Side-chain recognition between a minibinder and a Streptomyces helix-turn-helix protein

The starting design is a helical minibinder of 76 residues, set against a sigma factor-like helix-turn-helix DNA-binding protein from Streptomyces lydicus. All structures and binding effects described here come from computation, and none is an experimental finding.

Target sequence: MTASLGYTAFRLLYEDVYLTYAERRLGDRQAASGAVLAAFGALSAVWGEVLSSSSPAAIAWQVLDHAVCAGRPECGTAQGVDALRDVLPAEQADAVLIHRCMGMSVREAAALMGIEESTLAALLRMAERNLPRG

Starting binder sequence: MIEKEIEEFKKFVIEQGEKAKGISETIYKIFAALAKKIFEALEEMKEKGVSDEFIKKQLKAYKKEIEEFIEEAEKN

This is the structural model for those sequences.
């Protein structure tokens, strides 16, 4: 099945930032590349549903998260690479990772996750309360 | 003569871009990237001396792709 120009444009826009996120989550560039490829494959299969949704970014983000979770290395789980998710709920961990670790602005991070800026700001405030001090 | 059809296509793209902008920021960003790729492809065709007949066919195909993108995005 031939990929639409819309899907191709979407992939070109998001592939690099998705890879950066996946690499931060997985600690392995090859595993990250595999997860991103799987995410775009899944998105390609349902591209019409993505476009017609109220938040294409949010659907794509959820698909990426699923692919990253499935791609976790079996022998590397004790590493601190995914440590934020060990101590924070998933959305809070992602907000911290994207904003603080990847250096994206609150606006950029919210757009990437498909949520409102106020929601992202709230996630960051909650993460600050939940993060261990020591 | 192909210049008239390309100019009409440019006007069409601008019109559809306004629709994409009205739907969401995400849809607009995707549309802008799609449009950029289309115009880069058209410029390459002109540089390589591709026939006007082939370019006309591509413009019709691109119009259809854009219409389908916008129609789908408007369904939210």
């Amino acid at each position: 099945m031939t990929a639409s120009l819309g899907y191709t444009a979407f992939r070109l826009l998001y592939e690099d930032v998705y890879l950066t996120y996946a690499e931060r989550r997985l600690g392995d560039r090859q595993a990250a590349s595999g997860a991103v490829l799987a995410a775009f494959g899944a998105l390609s299969a349902v591209w019409g549903e993505v476009l017609s949704s109220s938040s294409p970014a949010a659907i794509a983000w959820q698909v990426l998260d699923h692919a990253v979770c499935a791609g976790r290395p079996e022998c590397g789980t004790a590493q601190g690479v995914d440590a934020l998710r060990d101590v924070l709920p998933a959305e809070q961990a992602d907000a911290v990772l994207i904003h603080r670790c990847m250096g994206m602005s609150v606006r950029e991070a919210a757009a990437l996750m498909g949520i409102e800026e106020s929601t992202l700001a709230a996630l960051l405030r909650m993460a600050e309360r939940n993060l261990p001090r020591g | 003569m192909i210049e008239k059809e390309i100019e009409e296509f440019k006007k069409f793209v601008i019109e559809q871009g306004e629709k994409a902008k009205g739907i969401s920021e995400t849809i607009y960003k995707i549309f802008a990237a799609l449009a950029k790729k289309i115009f880069e492809a058209l410029e390459e065709m002109k540089e390589k001396g591709v026939s006007d007949e082939f370019i006309k066919k591509q413009l019709k195909a691109y119009k259809k792709e854009i219409e389908e993108f916008i129609e789908e995005a408007e369904k939210n």

The binder engages through its second and third helices. On helix 2, Ile30, Ala33 and Lys37 rest on target Phe10, Ala9 and Leu12, respectively, while Glu25 forms a salt bridge with target Arg107. Binder Leu34, Ile38, Tyr62 and Glu65 gather around target Leu5. On helix 3, Phe69 lies against target Gly6 and Leu51, and Glu72 against Gly48, Leu51 and Ser52. The binder's terminal Asn76 meets the target loop at Ser52 and Ser53. Each variant is made from, and compared with, the best design so far, called the template.

1. Within the binder, the F69H substitution greatly decreases predicted affinity for the target. Phe69 covers target Gly6 and Leu51, whereas the histidine variant cannot be placed on the target with confidence. Glycine and leucine offer no side-chain hydrogen-bonding partners, so a smaller, polar ring is probably a poor match for this surface.

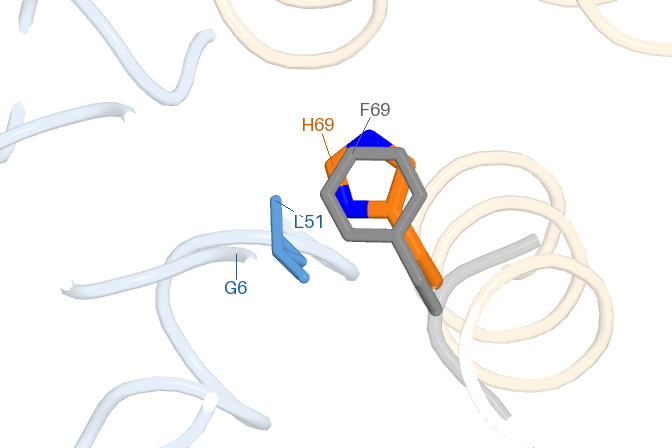
F69H beside target Gly6 and Leu51, with the old side chain in gray, the new one in orange and target residues in blue. The close-ups each come from a single predicted structure, whose polar contacts are dashed; the text follows the consensus of the predictions, so the two can differ.

2. The A33I/L34F variant is predicted to be strongly affinity-reducing. Ile33 adds target Leu13 to the original Ala9 contact, and Phe34 reaches beyond target Leu5 to Gly6 and Ala9. Binder Lys29 and Ile30 also gain contacts, although Lys37 loses target Leu12. The broader contact does not explain the result. Two bulkier side chains on adjacent positions may crowd the target helix, but their effects cannot be separated.

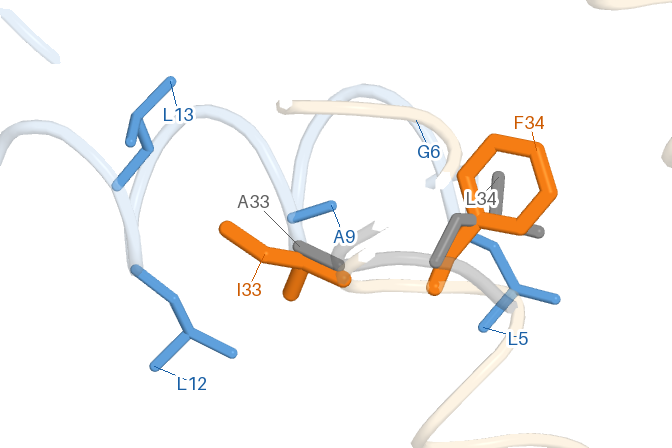
A33I/L34F with target Leu5, Gly6, Ala9, Leu12 and Leu13.

3. With L34M, interaction with the target is expected to be favoured. Where leucine meets only target Leu5, methionine also covers Gly6 and Ala9. Binder Ile30 gains target Gly6 and Lys37 gains Thr8, while Tyr62 slips off Leu5. Phe34 reaches the same residues in variant 2, so the advantage may lie in how a flexible, unbranched chain fits them. L34M enters the template.

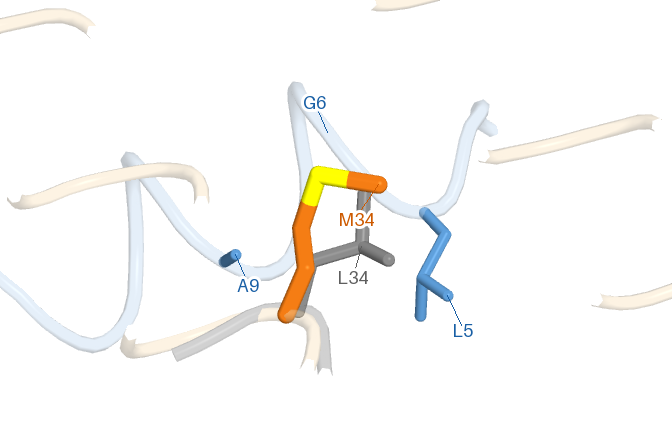
L34M against target Leu5, Gly6 and Ala9.

4. The N76D substitution lowers the binder's modelled affinity. In the template, Asn76 lies against target Ser53 and Ser54, shares a main-chain hydrogen bond with Ser52 and bonds to the backbone of Ser54. Aspartate only grazes Ser52. Its shape is almost the same, but it carries a negative charge and lacks the amide's hydrogen-bond donor, which plausibly releases the binder's end from the loop.

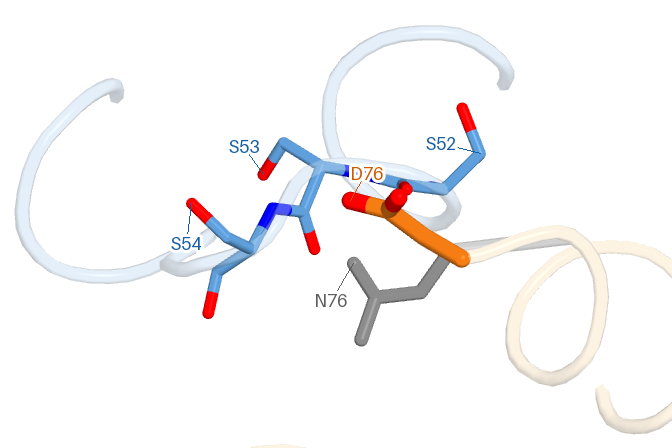
N76D near target Ser52, Ser53 and Ser54.

5. For I30K, the computed classification is strongly affinity-reducing. Ile30 sits on target Gly6 and Phe10, and with lysine in its place no reliable binding arrangement emerges. The likely cost is that of exchanging a branched hydrocarbon for a charged group in nonpolar surroundings.

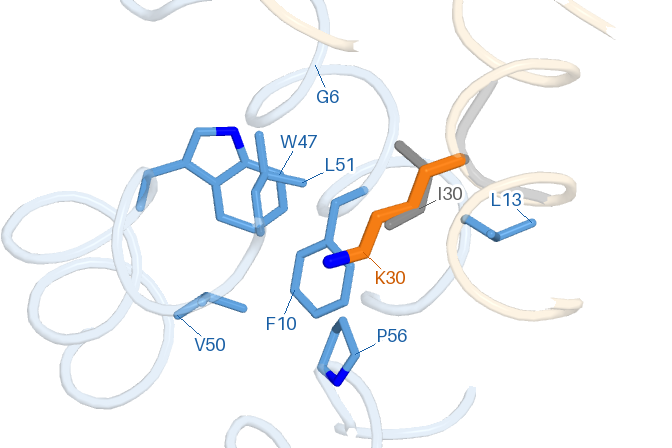
I30K laid onto the earlier design's pose, among target Gly6, Phe10, Leu13, Trp47, Val50, Leu51 and Pro56.

6. Under the A73W variant, binding is predicted to be heavily disfavoured. Ala73 only brushes target Leu51, and the tryptophan variant has no well-defined position on the target. A light contact need not mean spare room, and the large indole ring probably cannot fit between helix 3 and the target.

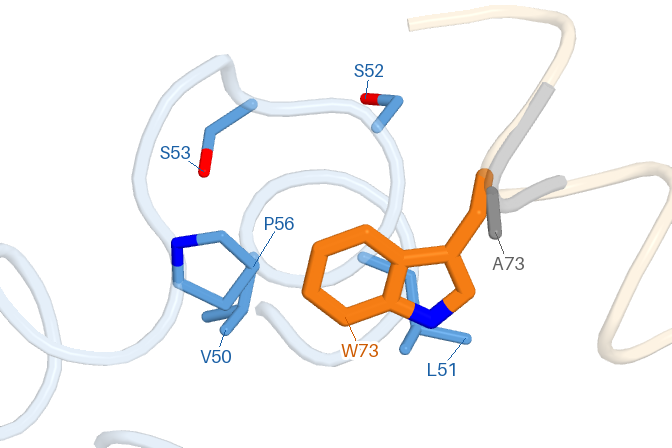
A73W laid onto the earlier design's pose, beside target Val50, Leu51, Ser52, Ser53 and Pro56.

7. Introducing K37M increases the binder's predicted affinity. Lys37 lies along target Thr8 and Leu12, and methionine keeps both while adding Leu5 and Ala9. It has much of lysine's reach without the charged tip, which seems to let it settle on this largely nonpolar helix face. K37M joins L34M in the template.

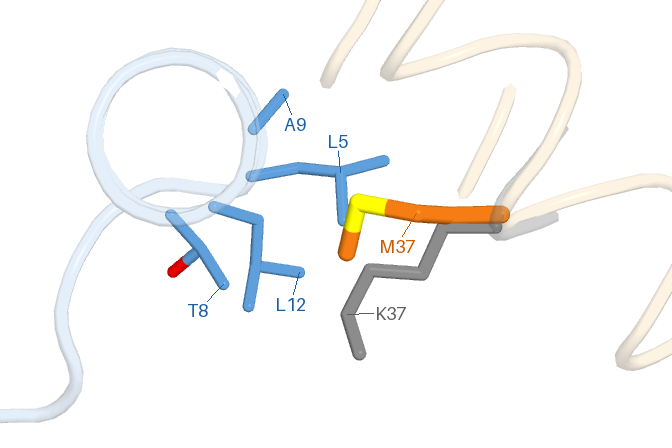
K37M with target Leu5, Thr8, Ala9 and Leu12.

8. The I38L/F69V variant ranks as affinity-reducing in the model. Leu38 meets target Leu5 much as isoleucine does, while Val69 keeps target Leu51 but no longer reaches Gly6. Binder Ile30 gains target Trp47, and Met34 loses Ala9. Removing the phenyl ring is a plausible cause, consistent with variant 1, although a contribution from Leu38 cannot be excluded.

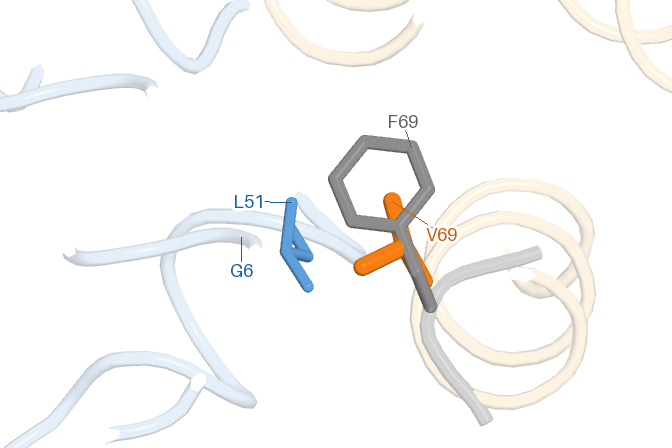
The F69V substitution beside target Gly6 and Leu51.

9. With E72Y, the computed interaction is essentially unaffected. Tyrosine rests on target Gly48 and Leu51, as glutamate does, and adds a backbone hydrogen bond with Ser52 that brings no evident benefit. This position appears to accept quite different side chains. The template keeps Glu72.

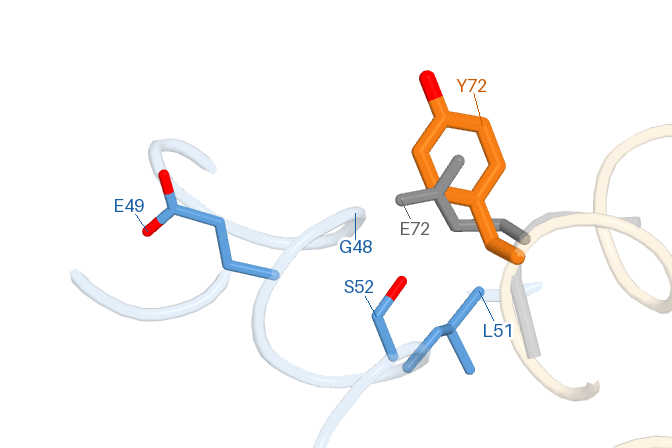
E72Y with target Gly48, Glu49, Leu51 and Ser52.

10. The M37L substitution leaves predicted affinity about the same. Leucine gives up target Thr8 but retains Leu5, Ala9 and Leu12. Together with variant 7, this suggests that hydrophobic coverage of these residues matters more than methionine itself. Met37 stays in the template.

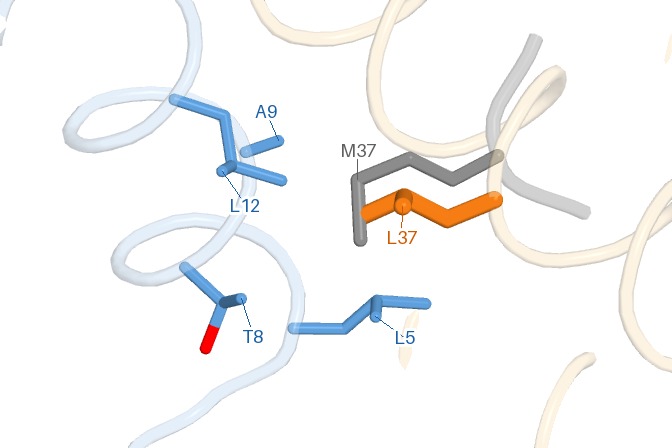
M37L against target Leu5, Thr8, Ala9 and Leu12.

11. The T26F/E65W variant is classed by the prediction as strongly affinity-reducing. Thr26 lies at the edge of contact with target Tyr14, Pro56 and Ala57, whereas phenylalanine presses against these and Phe10. Binder Ile30 also gains target Trp47. Trp65 stays on target Leu5 but lacks the hydrogen bond that Glu65 makes to its backbone. Either the lost bond or the added bulk could be responsible, as neither substitution is tested alone.

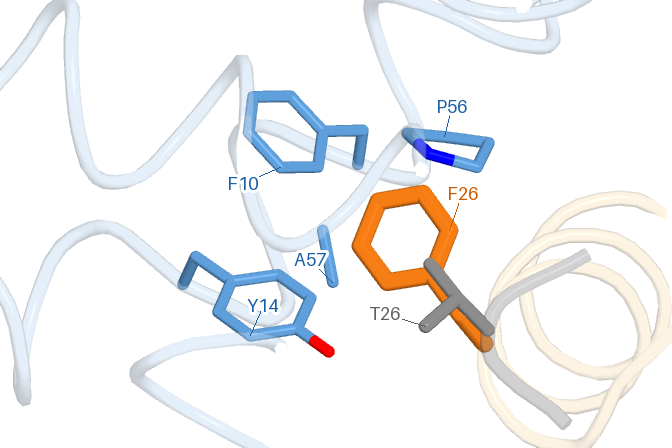
The T26F substitution among target Phe10, Tyr14, Pro56 and Ala57.

12. Under K36F/M37K, association with the target is expected to be disfavoured. Neither lysine nor phenylalanine at binder position 36 makes a lasting contact with the target. The restored Lys37 touches only target Leu12, giving up Leu5, Thr8 and Ala9. This reverses the substitution of variant 7 and is probably enough to explain the decline, with no sign that Phe36 makes up for it.

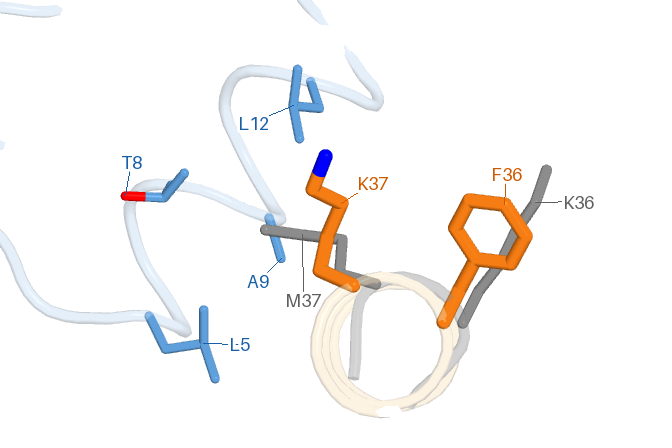
K36F/M37K near target Leu5, Thr8, Ala9 and Leu12.

13. Together, the T26E/A33V substitutions raise the binder's modelled affinity. In place of threonine's glancing contacts, Glu26 lies against target Ser55 and Ala57 and hydrogen-bonds to Ser55 and the Ala57 backbone. A carboxylate is well suited to the hydroxyl and exposed backbone amides found at the start of a helix. Val33 extends the contact from target Ala9 to Leu12 and Leu13, while Ile30 loses Gly6. Either substitution may contribute, and both enter the template.

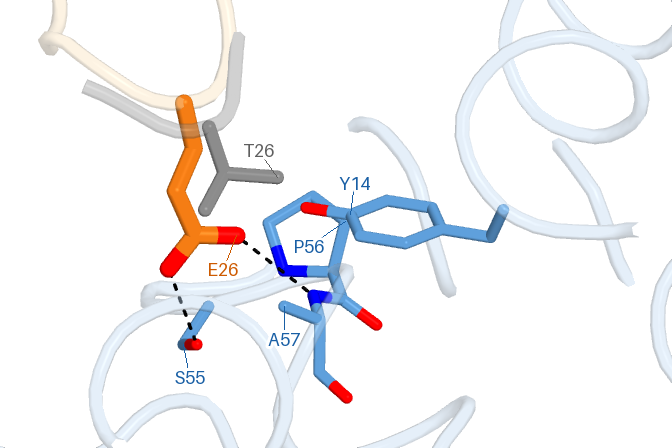
The T26E substitution with target Tyr14, Ser55, Pro56 and Ala57.

14. The predicted effect of I30S is strongly affinity-reducing. Ile30 rests on target Phe10, and the serine variant yields no dependable model of the complex. Since a small neutral residue fares as poorly as lysine in variant 5, the common cause is probably the loss of hydrophobic packing, rather than charge alone.

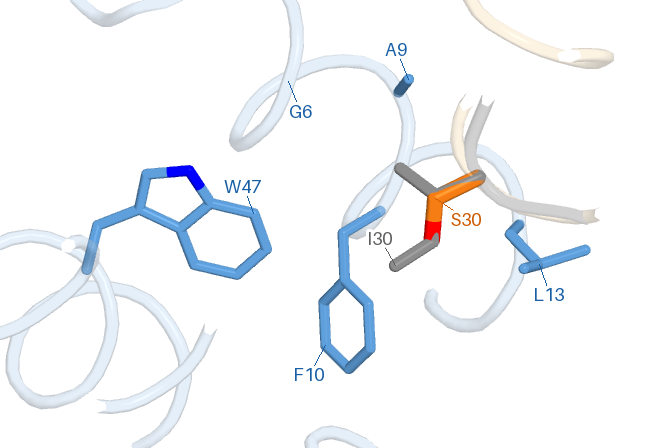
I30S laid onto the earlier design's pose, near target Gly6, Ala9, Phe10, Leu13 and Trp47.

15. With Y62I, binding is predicted to be largely unaffected. Both tyrosine and isoleucine merely skim target Leu5, and binder Met37 loses its own Leu5 contact without an evident penalty. Position 62 appears peripheral in this template, which retains Tyr62.

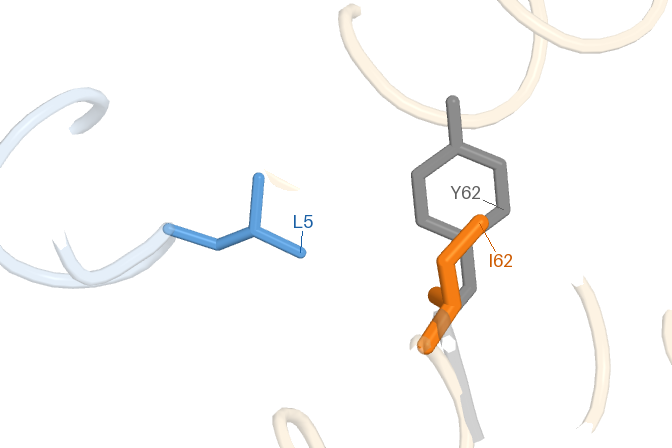
Y62I beside target Leu5.

16. The E25S substitution does not appreciably alter computed affinity. Glu25 forms a salt bridge with target Arg107, while serine makes no persistent contact. An ion pair at the rim of an interface competes with water, which may explain why this one adds so little. The template keeps Glu25.

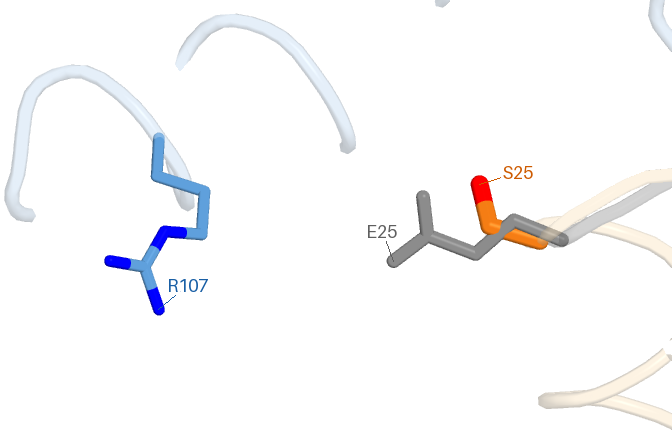
E25S near target Arg107.

The best design overall is variant 13, which carries T26E/A33V/L34M/K37M. Its interface is modelled with confidence, and it is predicted to bind far better than the starting design.

Final binder sequence: MIEKEIEEFKKFVIEQGEKAKGISEEIYKIFAVMAKMIFEALEEMKEKGVSDEFIKKQLKAYKKEIEEFIEEAEKN

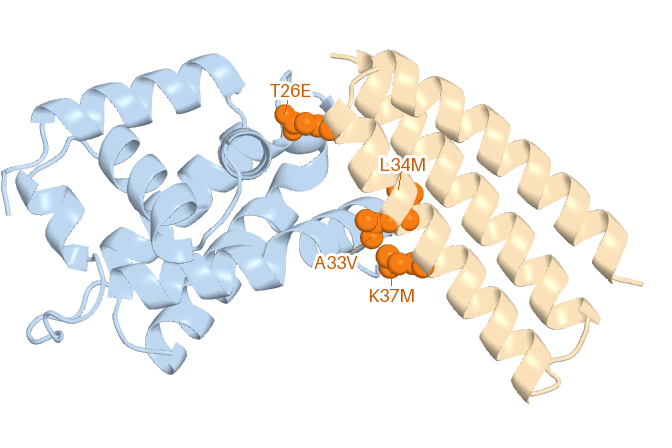
The final complex, with the target in pale blue, the binder in pale orange and side chains that differ from the start as orange spheres.

For this target, the predictions favour a closely fitted hydrophobic surface over the helix running from Leu5 to Leu13 and over nearby Leu51. On the binder, this means isoleucine at 30, flexible methionine at 34, methionine or leucine at 37 and phenylalanine at 69, with a small residue at 73. Around this core they favour polar groups that bond to the target's serines and backbone: asparagine at 76, glutamate at 26 (supported only together with valine at 33) and, less certainly, glutamate at 65. Binder positions 25, 62 and 72 each tolerate the replacement tried.

The predictions argue against polar residues at binder positions 30 and 69, lysine at 37, aspartate at 76 and tryptophan at 73. They also disfavour the bulky pairs A33I/L34F and T26F/E65W, which show that touching more of the target does not by itself make a better fit.